Scientist: The target is a DUF4304 domain-containing protein from Pseudomonadota.

Target sequence: MPRSKYAEAVDEIQSALRPVLKAEGFKVRARTFNRVTEDGLTQVVSIQMGASDPPGTTYIPGLRENLHGLFTVNLGVYVPEVARHHGGGEAKSWVQEYHCCIRARLDEASGEKQDIWWHARAEDAVIADVRRRLDQVGLPFLNRYSSREKILAEWQDRSENMGAGGPPRIVMAIILAEHGRKDEARALLALQVLETRNPGHPDYVRRLANRLSVGSLDG

Starting binder: MRLYADTINVVYNLVEKRGLIKKFSKEKFKKFLERVEELSNRYPYEMTLSEIVDEVLLEFGLI

Modelled complex:
Amino acid sequence: MPRSKYAEAVDEIQSALRPVLKAEGFKVRARTFNRVTEDGLTQVVSIQMGASDPPGTTYIPGLRENLHGLFTVNLGVYVPEVARHHGGGEAKSWVQEYHCCIRARLDEASGEKQDIWWHARAEDAVIADVRRRLDQVGLPFLNRYSSREKILAEWQDRSENMGAGGPPRIVMAIILAEHGRKDEARALLALQVLETRNPGHPDYVRRLANRLSVGSLDG
Amino acid sequence: MRLYADTINVVYNLVEKRGLIKKFSKEKFKKFLERVEELSNRYPYEMTLSEIVDEVLLEFGLI
């Protein structure tokens, strides 16, 4: 099946979603929606089409899914200072989902931990299901992360209940340091150094602590 | 957090690129993916996905 057939179907689905997201203050560029919050965060809803297998792929049945002809929806929250201090850098003018430090698949945002993919078909049932999940799950997820204060509160509540690895302490530390809570940021970075099993990671964390001016992690 | 289907496909391609995909049964690859998922959740800023896949291949005795 030609990719353009699936792209056409996704264009129709996206067109049907546009009024809902526009009413919520989003603007669209290609397959990505951006909304800037009052706190200066950018919230992202993006539609991702499943890729074809690369040429020469050895396919072994039952090991993975064929995603060609499917699509999914991703959610993101972009925090400029996190992008500046960590990762691939700040977005220039338009934010993609991969610029975001908070990212979720649409239905995963409900806590059900589902990886939902729809057929790239412009059918009423598909459109209705995506709209329903955006309304019931996606927008509430993004609204929970609409300010730095909300991000910090949400992650503090979850950190003790996340199991091994915990929340992304580096993200929280950058936000805390940029908002004058440098002692709290230092404590998180010190804990990151203490708990890491990667020998190269402590040097990275110490360089970050220096860039953030939070003081020494050594004592 | 569970691995998304597209992330699983990247893992599959990384293993295939090393010539090791045919050494996996469905059950063995499921256990491999569970371990990749565990390390991904534990070390999100410490290890890239490629580094995690290499570490788990070592754990499985495949490299």
């Amino acid at each position: 099946m030609p990719r353009s057939k699936y792209a056409e179907a996704v264009d129709e689905i996206q067109s049907a979603l546009r009024p809902v997201l526009k009413a919520e203050g989003f603007k669209v560029r290609a397959r990505t929606f951006n909304r800037v919050t009052e706190d200066g965060l950018t919230q992202v809803v993006s539609i991702q089409m499943g890729a074809s297998d690369p040429p020469g792929t050895t396919y072994i049945p039952g090991l993975r899914e064929n995603l060609h002809g499917l699509f999914t929806v991703n959610l993101g929250v972009y925090v400029p200072e996190v992008a500046r201090h960590h990762g691939g850098g700040e977005a220039k003018s338009w934010v993609q989902e991969y610029h975001c430090c908070i990212r979720a698949r649409l239905d995963e945002a409900s806590g059900e931990k589902q990886d939902i993919w729809w057929h790239a078909r412009a059918e009423d049932a598909v459109i209705a299901d995506v709209r329903r999940r955006l309304d019931q799950v996606g927008l509430p997820f993004l609204n929970r992360y609409s300010s730095r204060e909300k991000i910090l509160a949400e992650w503090q509540d979850r950190s003790e209940n996340m199991g091994a690895g915990g929340p992304p302490r580096i993200v929280m530390a950058i936000i805390l340091a940029e908002h004058g809570r440098k002692d709290e940021a230092r404590a998180l970075l010190a804990l990151q150094v203490l708990e890491t099993r990667n020998p190269g990671h402590p040097d990275y964390v110490r360089r970050l602590a220096n860039r953030l001016s939070v003081g020494s992690l050594d004592g | 957090m569970r691995l998304y289907a597209d992330t699983i496909n990247v893992v599959y391609n990384l293993v295939e690129k090393r010539g090791l995909i045919k050494k996996f049964s469905k059950e063995k690859f499921k256990k491999f993916l569970e371990r990749v998922e565990e390390l991904s959740n534990r070390y999100p800023y410490e290890m890239t996905l490629s580094e995690i896949v290499d570490e788990v291949l070592l754990e499985f005795g495949l490299i």

Colleague: Every structure and binding outcome here is a prediction, with no laboratory measurement behind it.

Scientist: The first step combines Y4N, A5W and E16S. Binder Tyr4 packs against target Arg105 and Asp115 and hydrogen-bonds to the Arg105 backbone. Binder Ala5 touches target Leu67 and Asp115, while binder Glu16 meets target Thr57 and Thr58. What happens?

Colleague: The predicted effect is negative, and the binder has no reliable placement. Lost aromatic packing or crowding by tryptophan could contribute, but the mutations cannot be separated. The starting design remains the parent sequence.

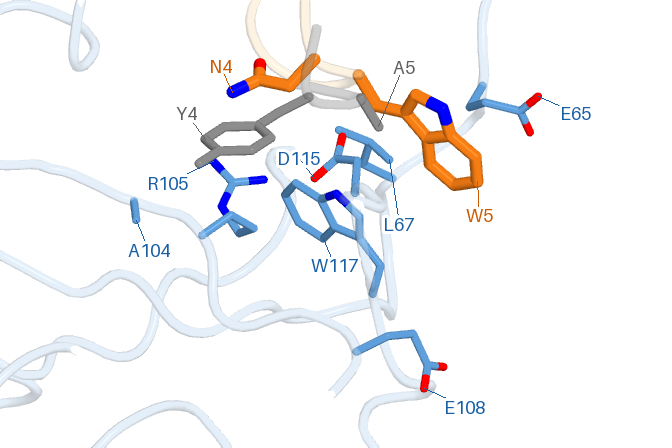
A5W and Y4N near target Leu67, Arg105 and Asp115, with old side chains gray, new ones orange and target residues blue. Dashes in these pictures mark polar contacts in a single prediction; the description keeps to bonds found in a majority of the models.

Scientist: What about Y4R, D6S and N9V? In helix 1, binder Asp6 forms a salt bridge with target Arg105, hydrogen-bonds to Gln48 and packs against Trp117. Binder Asn9 touches target Arg64 and bonds to the Glu65 backbone.

Colleague: Predicted binding is greatly reduced, again without a dependable pose. Removing an acid and adding a positive charge near target Arg105 may be a poor combination.

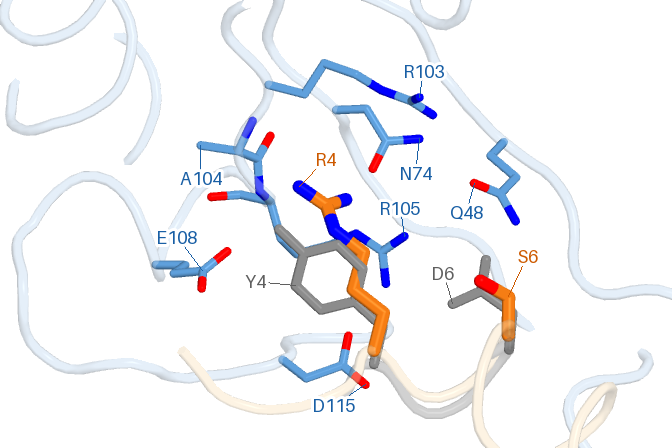
Y4R and D6S, overlaid on the earlier pose, near target Gln48, Arg105 and Asp115.

Scientist: Next come E16W, K26L and M47H. Binder Glu16 hydrogen-bonds to target Thr58, binder Lys26 rests on target Leu63, and binder Met47 grazes target Asn198.

Colleague: Predicted binding is essentially unchanged, so the parent sequence stays. The tryptophan lies against target Pro54, Gly56 and Thr57, perhaps offsetting the lost hydrogen bonds. The leucine makes only faint contact, and the histidine nothing lasting.

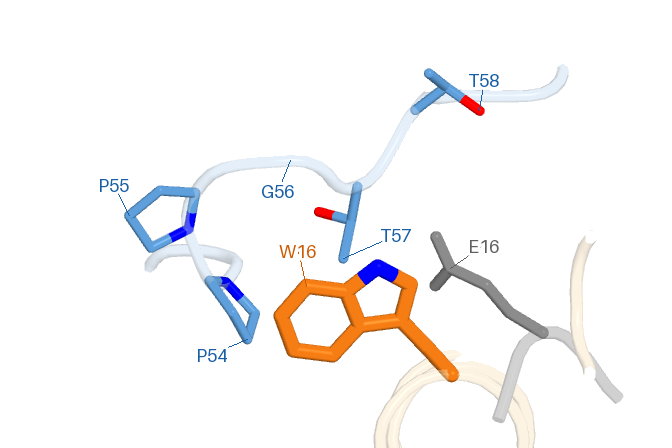
E16W beside target Pro54, Gly56, Thr57 and Thr58.

Scientist: And R42D alone? Binder Arg42, in helix 2, sits near target Arg197, another positive charge.

Colleague: The predicted effect is strongly positive, and this becomes the parent sequence. Binder Asp42 hydrogen-bonds to target Asn198 and, through its backbone, to His201. Binder Tyr43 and Glu46 gain packing on target His201 and Tyr204 respectively, though bonds to the target Thr58 backbone disappear. Relieving the repulsion probably lets this region settle against the target.

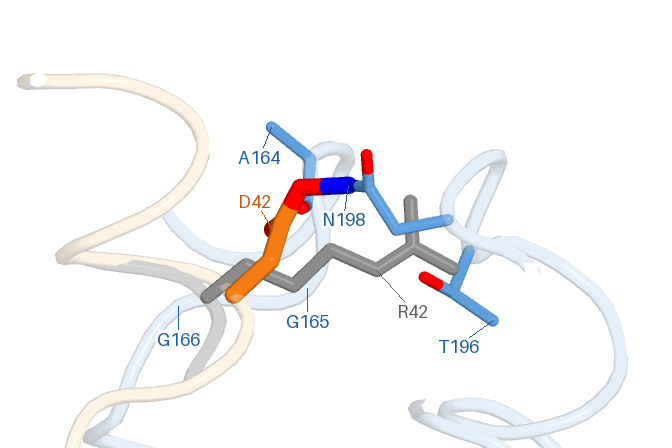
R42D near target Thr196 and Asn198, with the old binder overlaid on the new pose.

Scientist: How does Y12W fare? Binder Tyr12, in helix 1, now packs against target Ile60 and Arg64.

Colleague: It is predicted to be tolerated, without gain, and is not kept. Tryptophan also reaches target Leu63, so this patch seems to accept different aromatic rings.

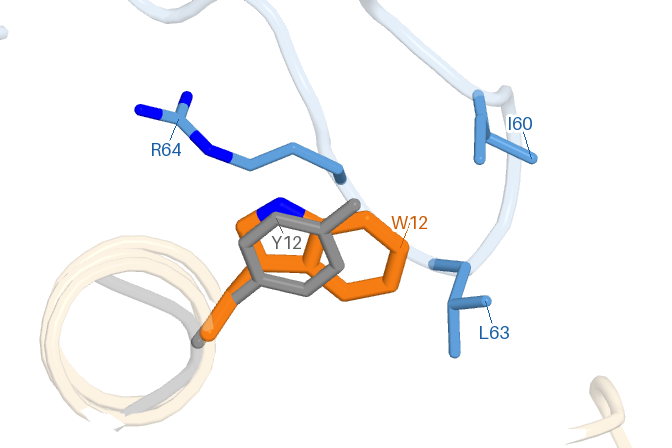
Y12W against target Ile60, Leu63 and Arg64.

Scientist: Then L39A, where binder Leu39 in helix 2 only brushes target Asn198?

Colleague: It is predicted to be harmless, but the parent sequence stands. Alanine brushes the same residue, suggesting that the larger side chain adds little at the interface.

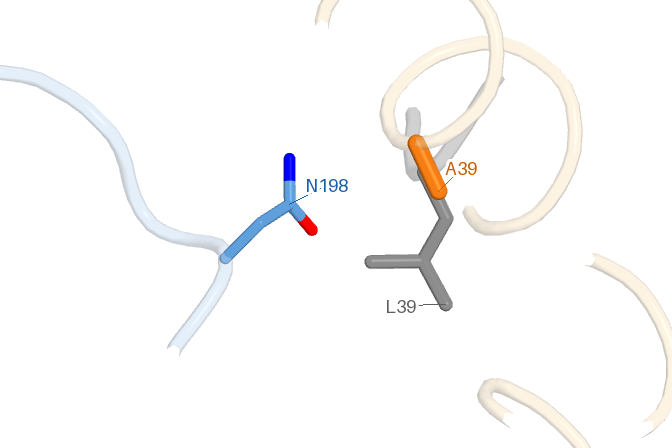
L39A near target Asn198.

Scientist: Consider D6Y, N9W and K26Y. Binder Asp6 holds target Gln48, Arg105 and Trp117, binder Asn9 meets target Arg64 and Glu65, and binder Lys26 skims target Pro61 and Leu63.

Colleague: This variant is far less likely to bind, by the model, and finds no clear pose. Bulky rings replace small polar groups in helix 1, plausibly disrupting its fit, though no single mutation can be blamed.

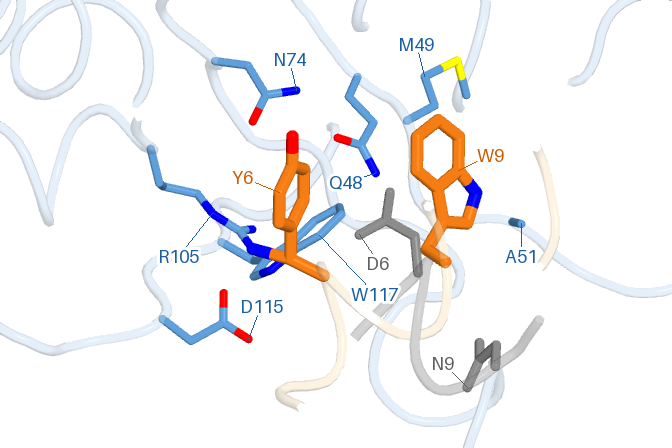
D6Y and N9W near target Gln48, Arg105 and Trp117.

Scientist: What of L33V? Binder Leu33, in helix 2, makes only glancing contact with target Leu63.

Colleague: Predicted binding is reduced. Valine has no steady contact with the target, but so small a loss hardly explains the result. Its branching may suit the helix less well.

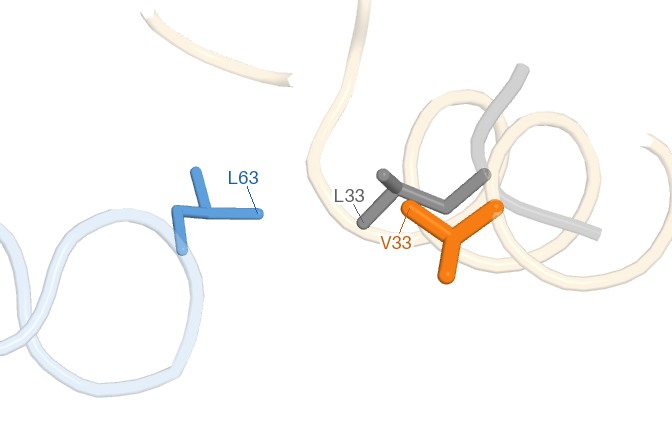
L33V near target Leu63.

Scientist: The next step has N9R, F29L and Y45H. Binder Asn9 touches target Arg64 and Glu65, binder Phe29 packs on target Leu63, and binder loop residue Tyr45 lies against target His86 and Tyr204.

Colleague: The set is predicted to be harmful. The arginine gains a salt bridge with target Asp53 but sits near positive Arg64. The leucine scarcely reaches target Leu63, and the histidine bonds to the target His86 backbone while losing Tyr204. Repulsion and thinner packing may outweigh the new bonds.

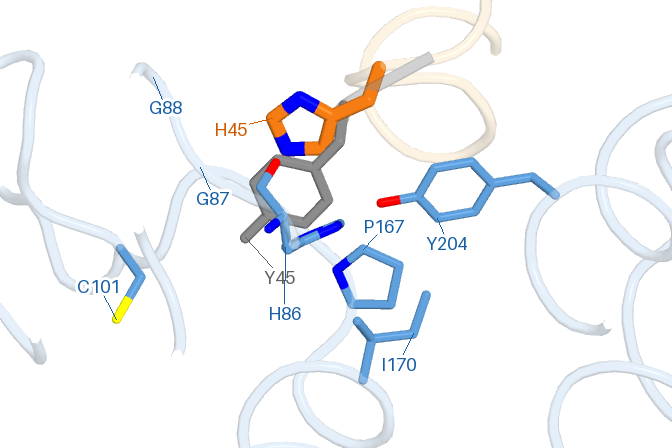
Y45H near target His86, Gly87 and Tyr204.

Scientist: How about Y4F, L33F and N41F? Binder Tyr4 has its backbone bond to target Arg105, binder Leu33 grazes target Leu63, and binder Asn41 skims target Gly165, Gly166 and Pro167.

Colleague: Together they are predicted to be damaging. Binder Phe4 still packs on target Arg105 and Asp115 but loses the hydrogen bond, a possible cause. Binder Phe41 rests on target Gly166 and Pro167, while binder Phe33 makes no stable contact.

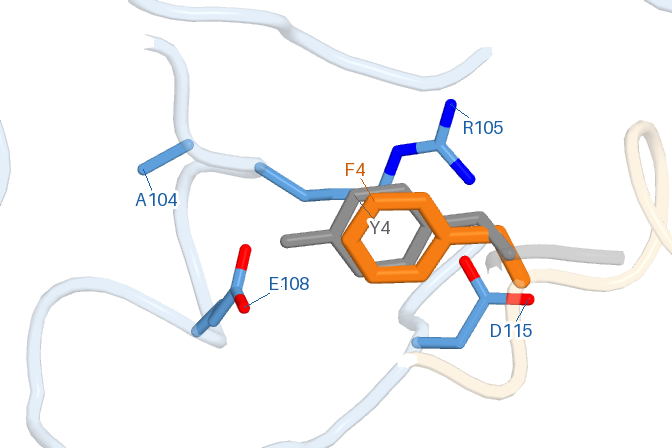
Y4F beside target Arg105, Glu108 and Asp115.

Scientist: And R2L, N41W and E46I? Binder Arg2 packs against target Lys113, and binder Asn41 lightly meets the target loop around Gly166. Binder Glu46 bonds to target His201 and packs on Tyr204.

Colleague: The predicted effect is neutral, so none is kept. The tryptophan covers target Gly166, Pro167 and Pro168. The isoleucine retains target Tyr204 without the His201 bond, and the leucine hardly reaches target Lys113. Gains and losses may cancel.

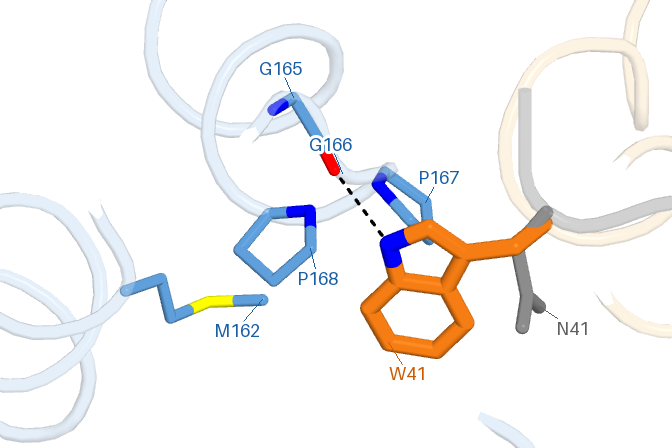
N41W beside target Gly166, Pro167 and Pro168.

Scientist: What does Y4Q do alone, replacing the binder tyrosine that lies against target Arg105 and Asp115?

Colleague: It makes the design less likely to bind, by the model. Glutamine touches both residues and hydrogen-bonds to target Arg105, but no longer to its backbone. Tyrosine's ring probably provides packing while positioning its hydroxyl for that backbone bond.

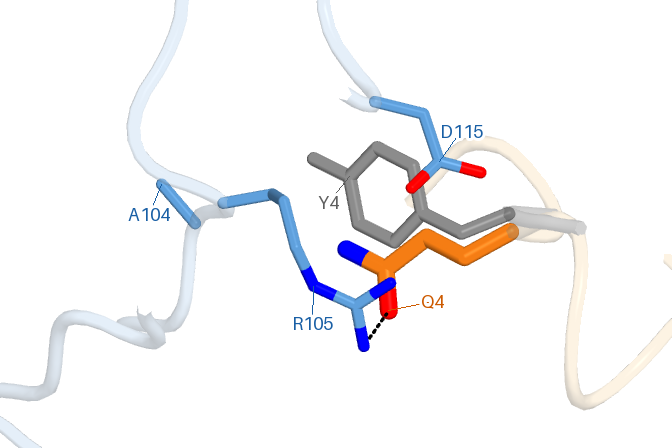
Y4Q near target Ala104, Arg105 and Asp115.

Scientist: Now take R2Y, Y4W and A5G. Binder Arg2 touches target Lys113, and binder Tyr4 engages target Arg105. Binder Ala5 packs on target Leu67, with a backbone bond to Asp115.

Colleague: The predicted effect is strongly negative, with no trustworthy pose. Tryptophan may not reproduce tyrosine's geometry, and glycine could loosen the start of helix 1, but their shares are unknown.

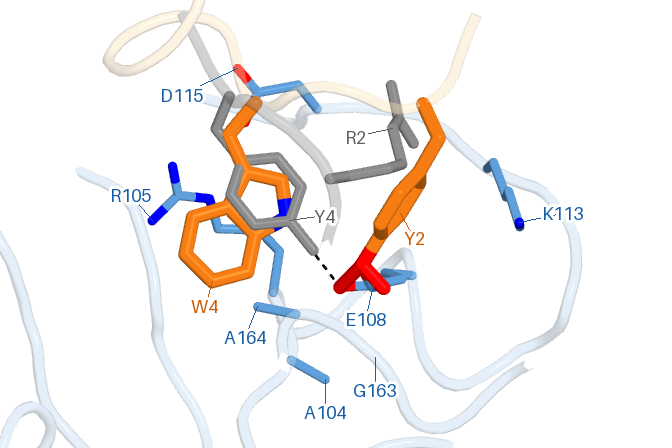
Y4W and R2Y near target Arg105, Lys113 and Asp115.

Scientist: What follows from Y12F, L39M and E46Q? Binder Tyr12 packs on target Ile60 and Arg64, binder Leu39 brushes target Asn198, and binder Glu46 contacts target His201 and Tyr204.

Colleague: Predicted binding is improved, and all three enter the parent sequence. Binder Gln46 hydrogen-bonds to target Tyr204 and the His86 backbone; its amide can donate a bond, unlike a charged glutamate. Binder Phe12 adds target Leu63, although tryptophan reaches it too without benefit, and binder Met39 stays peripheral. Binder Asn13 also gains a bond to target Asp53, and binder Glu16 a salt bridge with target Arg64. The credit cannot be divided.

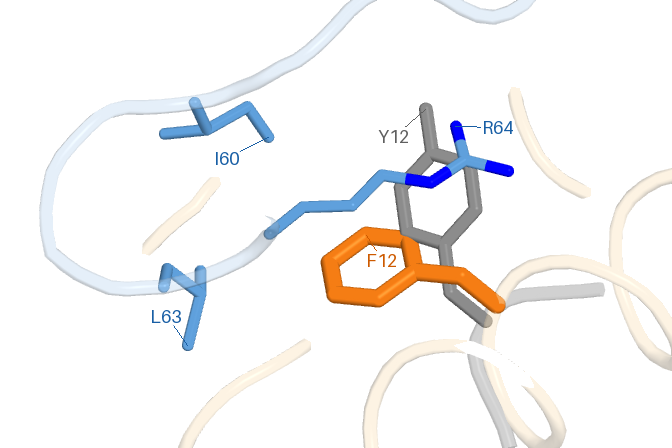
Y12F against target Ile60, Leu63 and Arg64.

Scientist: Next are Y4K, D6V and K30M. Binder Tyr4 and Asp6 both bond to target Arg105, Asp6 also bonds to target Gln48, and binder Lys30 packs on target Leu63.

Colleague: They are predicted to be very harmful. The lysine forms a salt bridge with target Glu108, the valine packs on target Leu67 and Trp117, and the methionine keeps target Leu63. However, the bonds to target Arg105 and Gln48 vanish, which likely matters more.

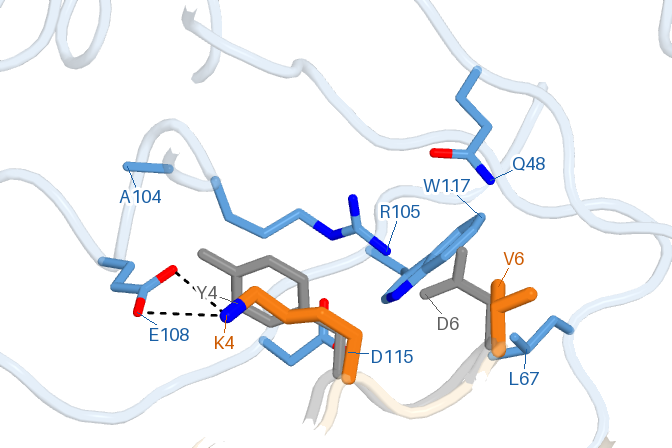
Y4K and D6V near target Gln48, Arg105, Glu108 and Trp117.

Scientist: What about M1S, V10K and Y45F? Binder Met1 packs on target Ala164, and binder Val10 has no steady target contact. Binder Tyr45 touches target His86 and Gly87 and bonds to the Cys100 backbone.

Colleague: This step is predicted to be advantageous and becomes the parent sequence. Binder Ser1 hydrogen-bonds to the target Gly163 backbone, while binder Lys10 stays off the interface. Binder Phe45 packs against target His86, Gly87, Gly88, His99 and Cys101. Dropping the hydroxyl may let the ring sit more snugly, though its effect is not isolated.

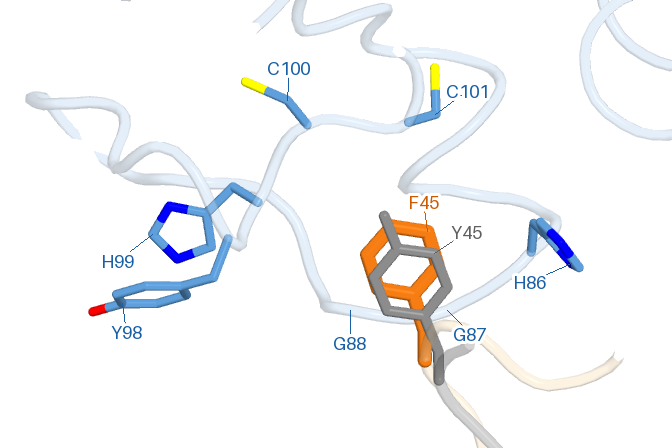
Y45F among target His86, Gly87, Gly88, His99 and Cys101.

Scientist: And D6Y by itself, replacing the binder aspartate that contacts target Gln48, Arg105 and Trp117?

Colleague: Predicted binding is sharply reduced. Tyrosine packs on target Ala51, Leu67 and Trp117 but loses both the salt bridge and the hydrogen bond. Binder Phe45 also loses target His99 and Cys101. Packing apparently cannot replace this small acid, consistent with the serine and valine variants.

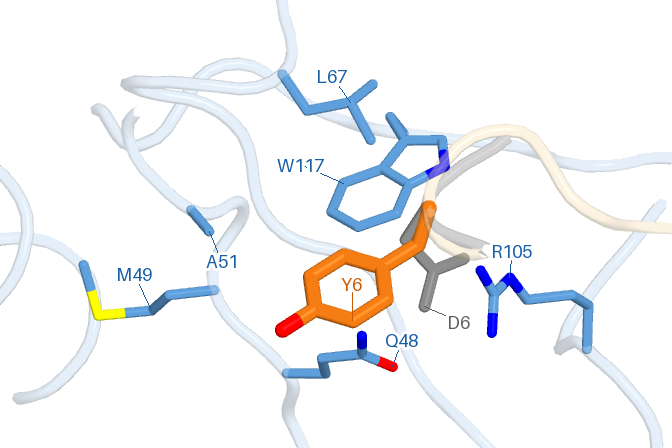
D6Y near target Gln48, Leu67, Arg105 and Trp117.

Scientist: Which design comes out best overall?

Colleague: The one carrying M1S, V10K, Y12F, L39M, R42D, Y45F and E46Q. Its modelled interface is confident, and it is far more likely to bind than the start, by the model.

Final binder: SRLYADTINKVFNLVEKRGLIKKFSKEKFKKFLERVEEMSNDYPFQMTLSEIVDEVLLEFGLI

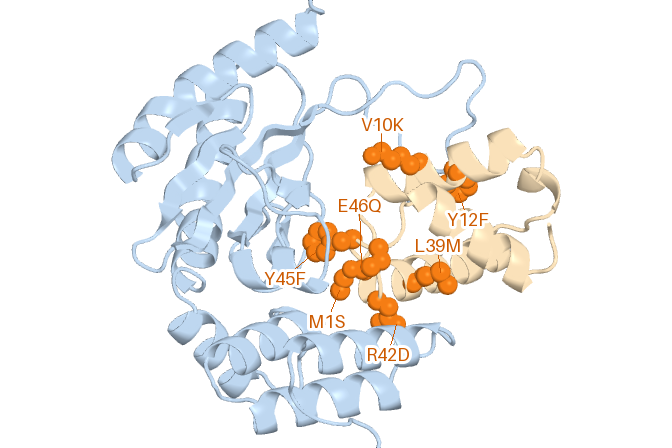
The final complex, with the target pale blue, the binder pale orange and side chains that differ from the start as orange spheres.

Scientist: So what does this target want from a binder?

Colleague: The predictions favor binder Tyr4 and Asp6 around target Arg105, supplying a hydroxyl-bearing ring and a short acid. They also favor aspartate at binder position 42, which in the final design bonds to target Gln192, Thr196 and Asn198. Single mutations support all three.

With less certainty, they favor an aromatic ring at binder position 12 against target Ile60, Leu63 and Arg64, phenylalanine at 45 beside target His86, and glutamine at 46 bonding to target His86 and Tyr204. Binder Ala5, Asn9 and Leu33 seem best left alone, while position 39 appears permissive. The predictions argue against a positive charge at binder position 42, near target Arg197, and against trading the polar bonds around target Arg105 for hydrophobic packing.